How does an antibody grip a surface where greasy side chains and exposed backbone lie among arginines? The nonpolar parts favor burial, while charges and backbone groups give up water reluctantly unless they find a partner. That was the problem posed by this site on FeoA1, from Rhodospirillales.

The target sequence was: MTHQELDGIVTLADLLPSQEAEIVRIETDDTVFKRRMQSLGVVLGTRVSLHRSAPLGDPRIYTLMGYSLGLRNAEARQIRVRVK

The starting antibody Fv was: VH: QVQLQESGPGLVKPSETLSLTCTVSGGSINDWLYSWGWIRQPPGKGLEWIGSILAGDIITYNPSLKSRVTISVDTSKNQFSLKMNSMTAADTAVYYCARSDPEKDDSGIYIFGGQFAYWGQGTLVTVSS VL: QSALTQPPSVSGAPGQRVAISCTGSSANIEAANLVHWYQQLPRTAPKLLIYGDDKRPSGVPDRFSGSQSGTSASLVITGLQPEDEADYFCQSFLIRKAVWVFGTGTKVTVL

The two are predicted to dock like this:
């Protein structure tokens, strides 16, 4: 069990439909993706929830502060969140 | 191929409520990845977005129209609708419904509500005293 | 909110190049936006011409191209044809507000 799991930190792709979480950090070597996500408000403390999944479970629609983004699970796994 | 068709009255009296319906064929309004919007165009003028349904049930409105607009969905009839209260002569326009397709940007993020790829043919609504 | 600003008209002779600018205010650029372009022939519905800044739908000739830099986007028509005489609109989606914003429109005249 990792330190992150003990603190209630999981990836965004691990959220269940009724779960709310708070953005902790983006863990990626892709600086373009990281800057893009940050410009969209995916920053420390932003609240997020899983809104919907496509029929095959990928991509999934996440709601952040009154707007929505779609992410493939591969991208969502790069985003650490704290479940509330 | 998805097709959209607007229906409703072509003439509305001042202060009354406009009610329009968009019927979707060749696709399902219940497909969560698409967004469905209402756009209007006054004669000889530009396009104005009125409001949209995102992700199946998130409804957003043009802030300048929000106080008098309601958008709703009837999945059993594969339709979505527009109500606009307190119509005035300034609301005379061609009203379009359209489907917006998700767009994957260069960063791999899906943006819902990007381009309107499919449009109805439009319906002229005249507000006349 | 504010519309995207376009020149009211541009013109060119057949075979020439014309460019249409689309400029956002700082309020319209806080969420990184993709810009889309529509062609509207007289008395018809708008037709998607360019999406995602620079991509052409199937059936759109390669003489139409788009680009974006900063708060500005551009539609370029090379090899201008008489049938390109139409109104052209840009559009962005303000992701963090979930708001669609259309440009003011540009009439292209073929001389």
């Amino acid at each position: 069990m990792t330190h992150q799991e003990l603190d209630g930190i999981v990836t965004l792709a691990d959220l269940l439909p009724s779960q709310e979480a708070e953005i902790v950090r983006i863990e990626t070597d892709d600086t373009v993706f990281k800057r893009r996500m940050q410009s969209l408000g995916v920053v420390l403390g932003t609240r997020v929830s899983l809104h919907r999944s496509a029929p095959l479970g990928d991509p999934r629609i996440y709601t952040l502060m009154g707007y929505s983004l779609g992410l493939r699970n591969a991208e969502a796994r790069q985003i650490r969140v704290r479940v509330k | 191929q998805v097709q959209l068709q607007e229906s409703g009255p072509g003439l509305v009296k001042p202060s009354e409520t406009l009610s329009l319906t968009c019927t979707v064929s060749g696709g399902s309004i219940n497909d969560w990845l698409y967004s469905w919007g209402w756009i209007r165009q006054p004669p000889g003028k530009g396009l104005e977005w009125i409001g949209s349904i995102l992700a199946g049930d998130i409804i957003t409105y043009n802030p300048s129209l929000k106080s008098r607009v309601t958008i709703s969905v009837d999945t059993s009839k594969n339709q979505f609708s527009l109500k606009m209260n307190s119509m005035t002569a300034a609301d005379t326009a061609v009203y379009y419904c359209a489907r917006s397709d998700p767009e994957k940007d260069d960063s791999g993020i899906y943006i819902f509500g990007g381009q309107f790829a499919y449009w109805g043919q439009g319906t002229l609504v005249t507000v006349s005293s | 909110q504010s519309a995207l600003t376009q020149p009211p008209s541009v013109s060119g002779a057949p075979g020439q190049r014309v460019a249409i600018s689309c400029t956002g205010s700082s309020a319209n650029i806080e969420a990184a936006n993709l810009v889309h372009w529509y062609q509207q022939l007289p008395r018809t519905a708008p037709k998607l011409l360019i999406y995602g800044d620079d991509k052409r739908p199937s059936g759109v000739p390669d003489r139409f191209s788009g680009s974006q830099s900063g708060t500005s986007a551009s539609l370029v028509i090379t090899g201008l044809q008489p049938e390109d005489e139409a109104d052209y609109f840009c559009q962005s989606f303000l992701i963090r507000k979930a708001v669609w914003v259309f440009g003011t429109g540009t009439k292209v005249t073929v001389l």

Every structure and outcome here came from a computational prediction, with no assay behind it. Numbering runs sequentially along each chain. I'll label antibody residues heavy-chain or light-chain, so unlabelled residues are the target's, and I'll call the best design so far the parent.

We begin with light-chain L34D, at a CDR-L1 leucine with no steady hold on the target. With this swap in place, the target was predicted to be engaged better than by the parent, and it was kept. The aspartate made no steady contact either, so the contacts did not explain the gain.

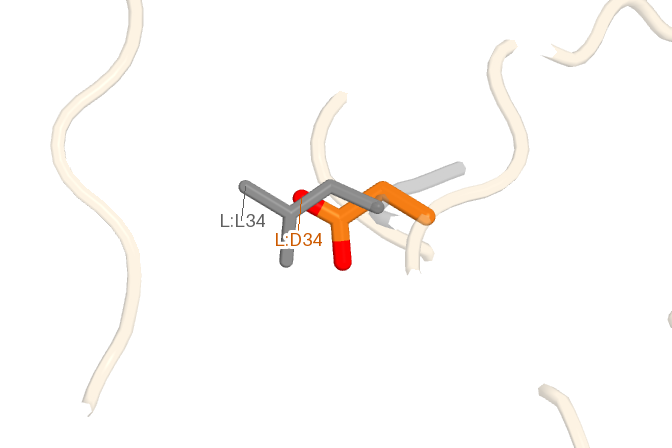
Light-chain L34D is shown with the old side chain gray and the new one orange, and no target residue, blue in these close-ups, near enough to draw. Only one of the repeated predictions is pictured each time, with dashes for its possible hydrogen bonds; some don't hold up in repeat predictions, and the text doesn't count them.

Heavy-chain F112Y added a hydroxyl to a CDR-H3 ring that lay against Ile61, Leu69 and Gly70. The variant's predicted affinity was far lower than the parent's, and it was dropped. No reliable pose emerged, but plausibly that nonpolar patch offered the hydroxyl neither room nor a partner.

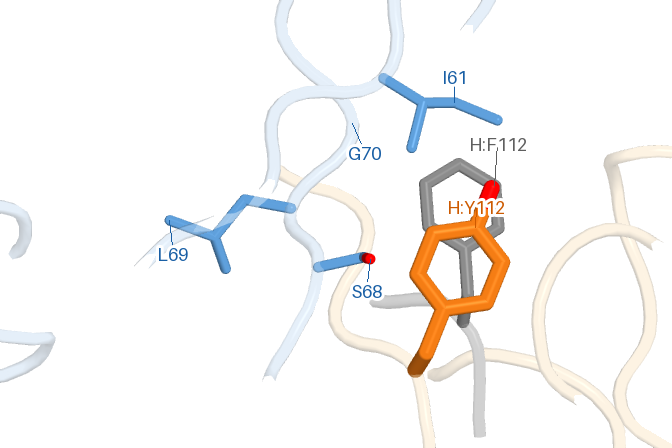
Heavy-chain F112Y is shown with Ile61, Ser68, Leu69 and Gly70.

Heavy-chain Y110T replaced a CDR-H3 tyrosine that rested on Pro59 and Gly70, paired backbone to backbone with Gly70, and hydrogen-bonded to Arg72. From what the model said, the swap likely diminished binding, so the parent stayed. Threonine kept the Gly70 contacts, and the backbone of light-chain Ala32 gained a bond to Arg36, but Pro59 and Arg72 were let go. The short side chain probably lacked the reach.

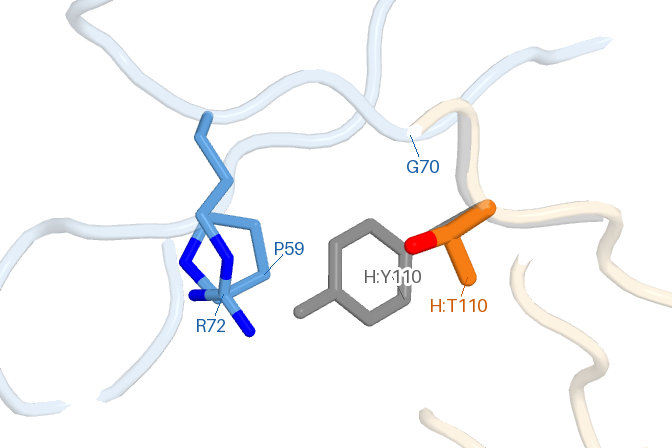
Heavy-chain Y110T appears beside Pro59, Gly70 and Arg72.

Heavy-chain I58N+S107D+F112N changed a CDR-H2 isoleucine touching His51, a CDR-H3 serine touching Arg36, and the phenylalanine over Ile61, Leu69 and Gly70. With these in place, modelled engagement was far worse, and the design was discarded. It could not be placed with confidence. I suspect the loss of the nonpolar ring, though the swaps were not separated.

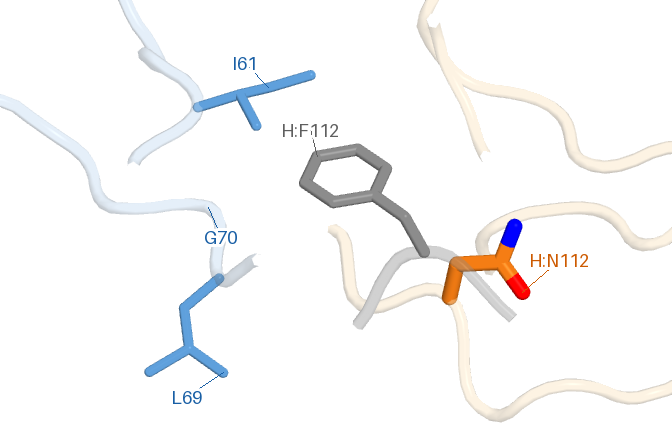
Heavy-chain F112N, laid onto the parent's pose, is shown with Ile61, Leu69 and Gly70.

Next came heavy-chain W32T+I111M+F112W. The CDR-H1 tryptophan had covered Arg52, Ser53, Ala54 and Ile61, the CDR-H3 isoleucine had grazed Leu69, and the phenylalanine had occupied its usual patch. Computed affinity was far lower, and the parent stood. Again there was no trustworthy pose. Removing one ring may have cost packing, and enlarging the other may have caused crowding.

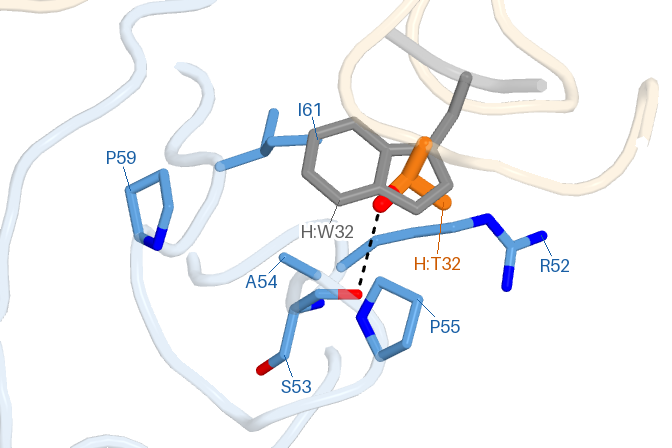
Heavy-chain W32T is shown with neighbors including Arg52, Ser53, Ala54 and Ile61.

Another design joined heavy-chain D105Q+G108Y with light-chain R96W. In CDR-H3, the aspartate had formed a salt bridge with Arg36 and the glycine had brushed Gly70, while the CDR-L3 arginine had leaned on Leu40 and Tyr67. By the model's account, the combination likely left binding about the same, and it was not adopted.

The glutamine hydrogen-bonded to Arg36. The tyrosine met Phe33, Arg72 and Glu75 and paired backbones with Arg72, and the tryptophan covered Leu40, Gly41, Met65 and Tyr67. Meanwhile heavy-chain Trp32 traded Arg52 and Ser53 for Pro59, and heavy-chain Ile109 lost Leu71. Gains and losses may have cancelled.

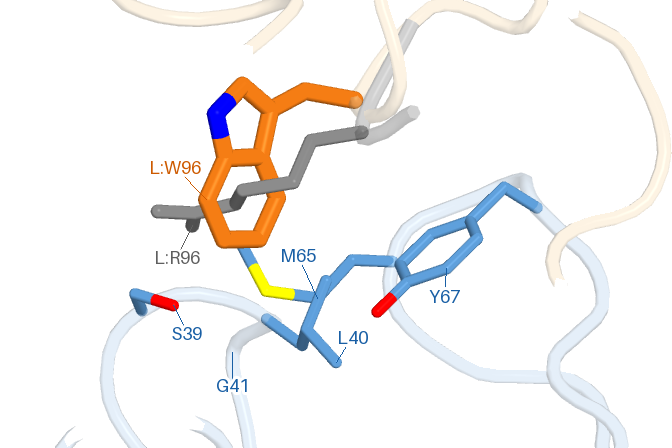
Light-chain R96W appears with Ser39, Leu40, Gly41, Met65 and Tyr67.

Light-chain R96S shortened that same arginine on Leu40 and Tyr67. With serine there, the target was predicted to be engaged worse, so arginine stayed. Serine found no lasting contact, and the pose shifted, bringing heavy-chain Leu54 onto Tyr67 and taking heavy-chain Phe112 off Gly70. Since tryptophan had also reached this patch, size may have mattered more than charge.

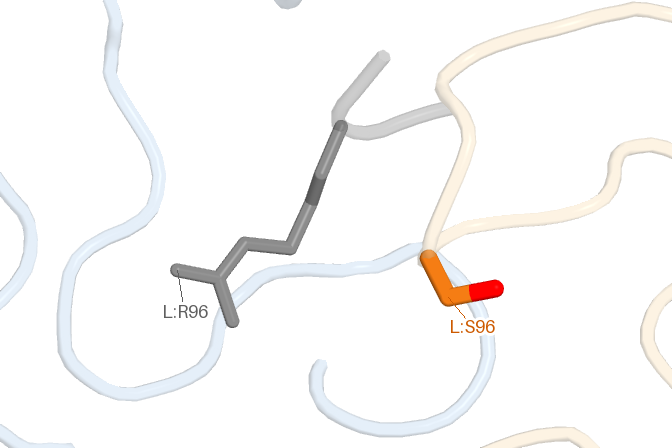
Light-chain R96S is shown with the parent laid onto the new pose and no target residue close enough to draw.

Heavy-chain A55D altered a CDR-H2 alanine whose backbone hydrogen-bonded to Arg52. This variant's predicted affinity was far higher, and it became the parent. The aspartate lay against Ile61 without that backbone bond, heavy-chain Leu33 settled onto Pro59 and Ile61, and heavy-chain Trp32 left Arg52. An acid might suit the neighborhood of Arg52, but it formed no salt bridge, so repacking was at least as plausible a reason.

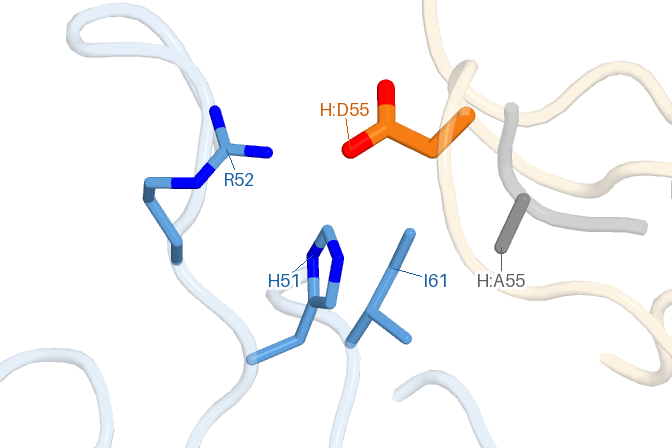
Heavy-chain A55D is shown with His51, Arg52 and Ile61.

Heavy-chain Y110F removed the hydroxyl from the tyrosine that sat on Pro59 and Gly70 and shared a backbone bond with Gly70. The model suggested that this likely weakened binding, and tyrosine was retained. Phenylalanine made the same contacts, and this parent already lacked the tyrosine's bond to Arg72, so the contacts left the loss unexplained.

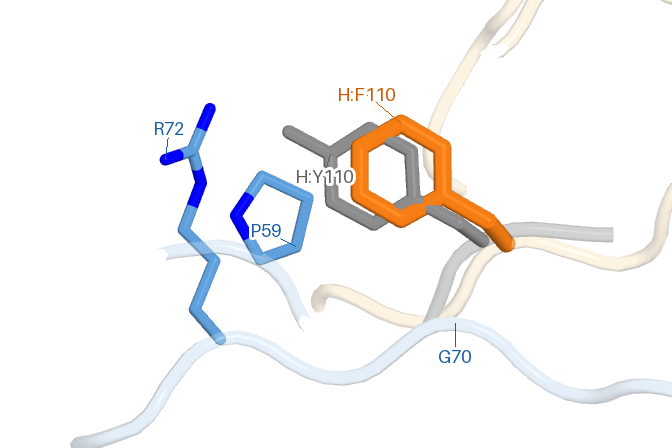
Heavy-chain Y110F appears beside Pro59, Gly70 and Arg72.

Heavy-chain Y110N put a small amide in place of the same ring on Pro59 and Gly70. With it, modelled engagement was far worse, and the swap was set aside. No dependable pose was found. Taken with threonine and phenylalanine, this hinted that the position preferred a large ring bearing a polar group.

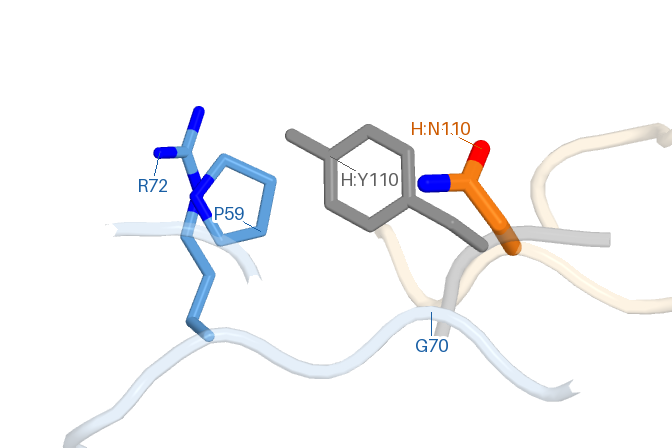
Heavy-chain Y110N is shown with Pro59, Gly70 and Arg72.

Heavy-chain I109E changed a CDR-H3 isoleucine nestled among Phe33, Arg36, Met37, Leu40, Leu69 and Leu71. Expected affinity was far lower, and the parent was unchanged. The glutamate held no steady contact, the pose moved, and heavy-chain Asp57 lost its salt bridge with Arg52. Burying a carboxylate in that greasy pocket probably cost too much, even beside Arg36.

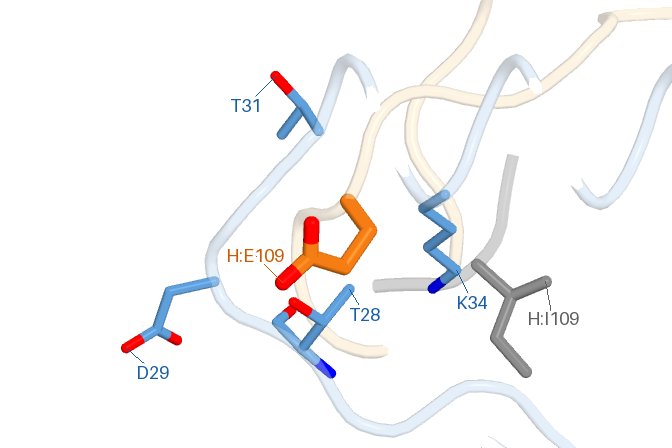
Heavy-chain I109E, with the parent laid onto the new pose, is shown near Thr28, Asp29, Thr31 and Lys34.

Heavy-chain I111M then came alone, at the isoleucine that skimmed Arg36, Leu40 and Leu69. According to the model, it likely had no real effect on binding, and it was not carried forward. Methionine fitted more closely against Leu40 and Leu69, and light-chain Ile95 reached Met65. Perhaps ordering a flexible side chain offset the extra packing.

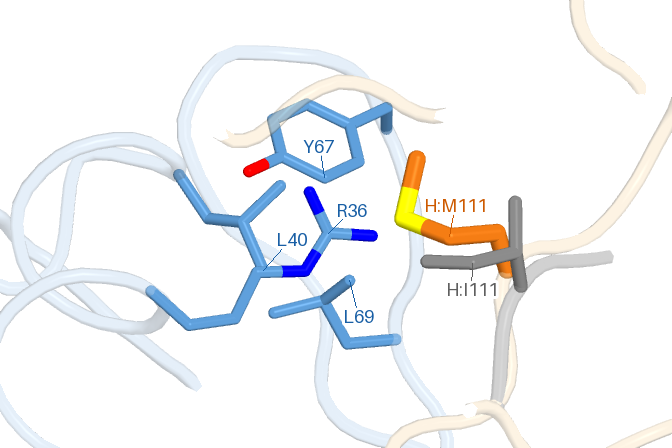
Heavy-chain I111M appears with Arg36, Leu40, Tyr67 and Leu69.

Heavy-chain L54F enlarged a CDR-H2 leucine resting on Ile61. With phenylalanine in place, the target was predicted to be engaged far worse, so leucine remained. The ring touched Ile61 and Ser68, and heavy-chain Phe112 gained a backbone bond with Ser68. But heavy-chain Leu33 lost Pro59, heavy-chain Asp57 lost His51, and heavy-chain Ser107 lost Arg36. The added bulk apparently pried other contacts loose.

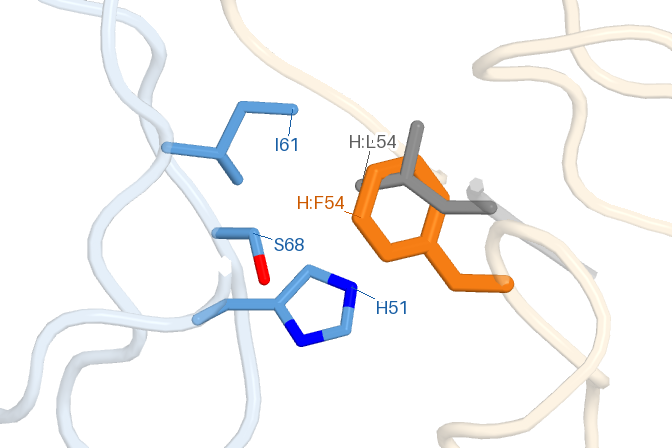
Heavy-chain L54F is shown with His51, Ile61 and Ser68.

Heavy-chain I58E replaced the isoleucine lying against His51. Computed affinity was far below the parent's, and the swap was dropped. Glutamate only grazed His51 and Ser68, and heavy-chain Leu33 came off Pro59, although heavy-chain Trp32 regained Arg52. Nonpolar packing seemed to serve here better than another acid in an already acidic loop.

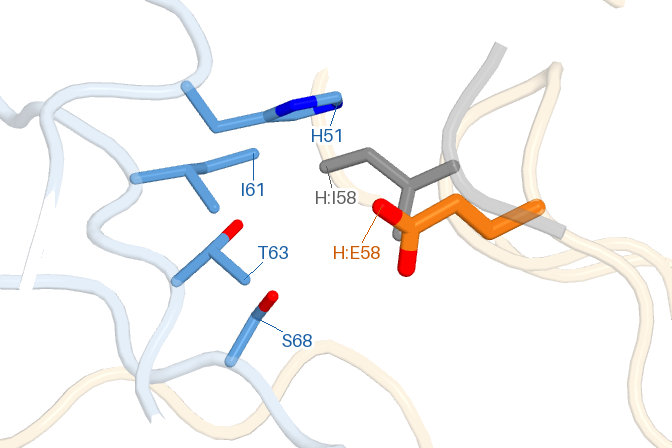
Heavy-chain I58E appears with His51, Ile61, Thr63 and Ser68.

Heavy-chain W32Y+Y110W came together with light-chain W100Q. The heavy-chain tryptophan had touched Ala54, the tyrosine had sat on Pro59 and Gly70, and the light-chain tryptophan, in CDR-L3, had made no steady contact. From what the model said, the combination likely enhanced binding, and all three swaps were kept.

Heavy-chain Tyr32 met Gly57 and hydrogen-bonded to the Pro59 backbone. Heavy-chain Trp110 preserved the old packing and the Gly70 backbone bond, light-chain Gln100 stayed out of contact, and heavy-chain Phe112 lost Ser68. The new hydrogen bond may have helped, and an indole is a large ring with a polar group, but no single swap could be credited.

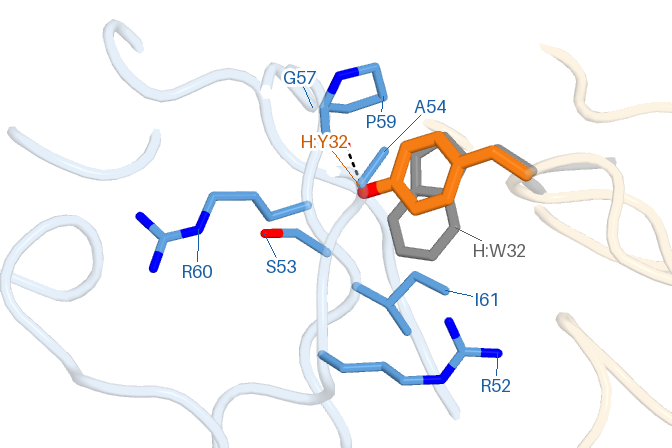
Heavy-chain W32Y is shown with neighbors including Ala54, Gly57 and Pro59.

That design was the best overall, with a confidently modelled interface and predicted binding far better than at the start. It carried heavy-chain W32Y+A55D+Y110W and light-chain L34D+W100Q.

Its sequence was: VH: QVQLQESGPGLVKPSETLSLTCTVSGGSINDYLYSWGWIRQPPGKGLEWIGSILDGDIITYNPSLKSRVTISVDTSKNQFSLKMNSMTAADTAVYYCARSDPEKDDSGIWIFGGQFAYWGQGTLVTVSS VL: QSALTQPPSVSGAPGQRVAISCTGSSANIEAANDVHWYQQLPRTAPKLLIYGDDKRPSGVPDRFSGSQSGTSASLVITGLQPEDEADYFCQSFLIRKAVQVFGTGTKVTVL

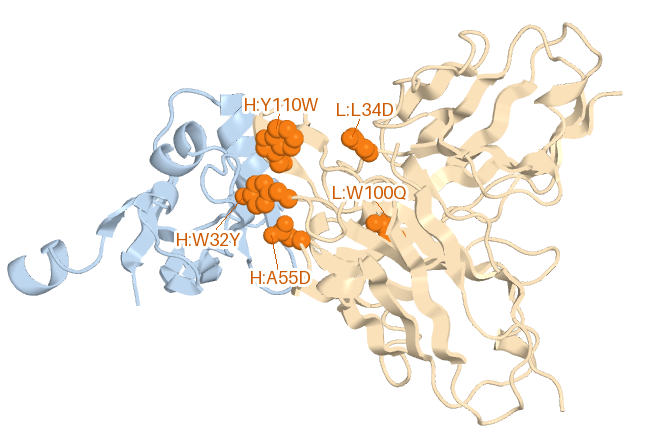
The final complex is shown with the target pale blue, the binder pale orange, and side chains that differ from the start as orange spheres.

So what did this target want? The predictions favored a hydrophobic core from CDR-H3, with heavy-chain Ile109 in the pocket around Met37 and Leu40, and heavy-chain Phe112 on Ile61, Leu69 and Gly70. At heavy-chain position 110, which paired with the Gly70 backbone, they favored tyrosine or, alongside other swaps, tryptophan.

Around that core, they favored aliphatic side chains at heavy-chain positions 54 and 58, aspartate at heavy-chain 55 and light-chain 34, and a long side chain at light-chain 96. In the best model, heavy-chain Asp57 and Asp105 answered the target's Arg52 and Arg36, and heavy-chain Tyr32 reached the target's backbone.

They disfavored glutamate at heavy-chain 58 or 109, a hydroxyl on the ring at heavy-chain 112, a ring at heavy-chain 54, and small side chains at heavy-chain 110 or light-chain 96. Adding contacts was not, by itself, enough to improve predicted binding.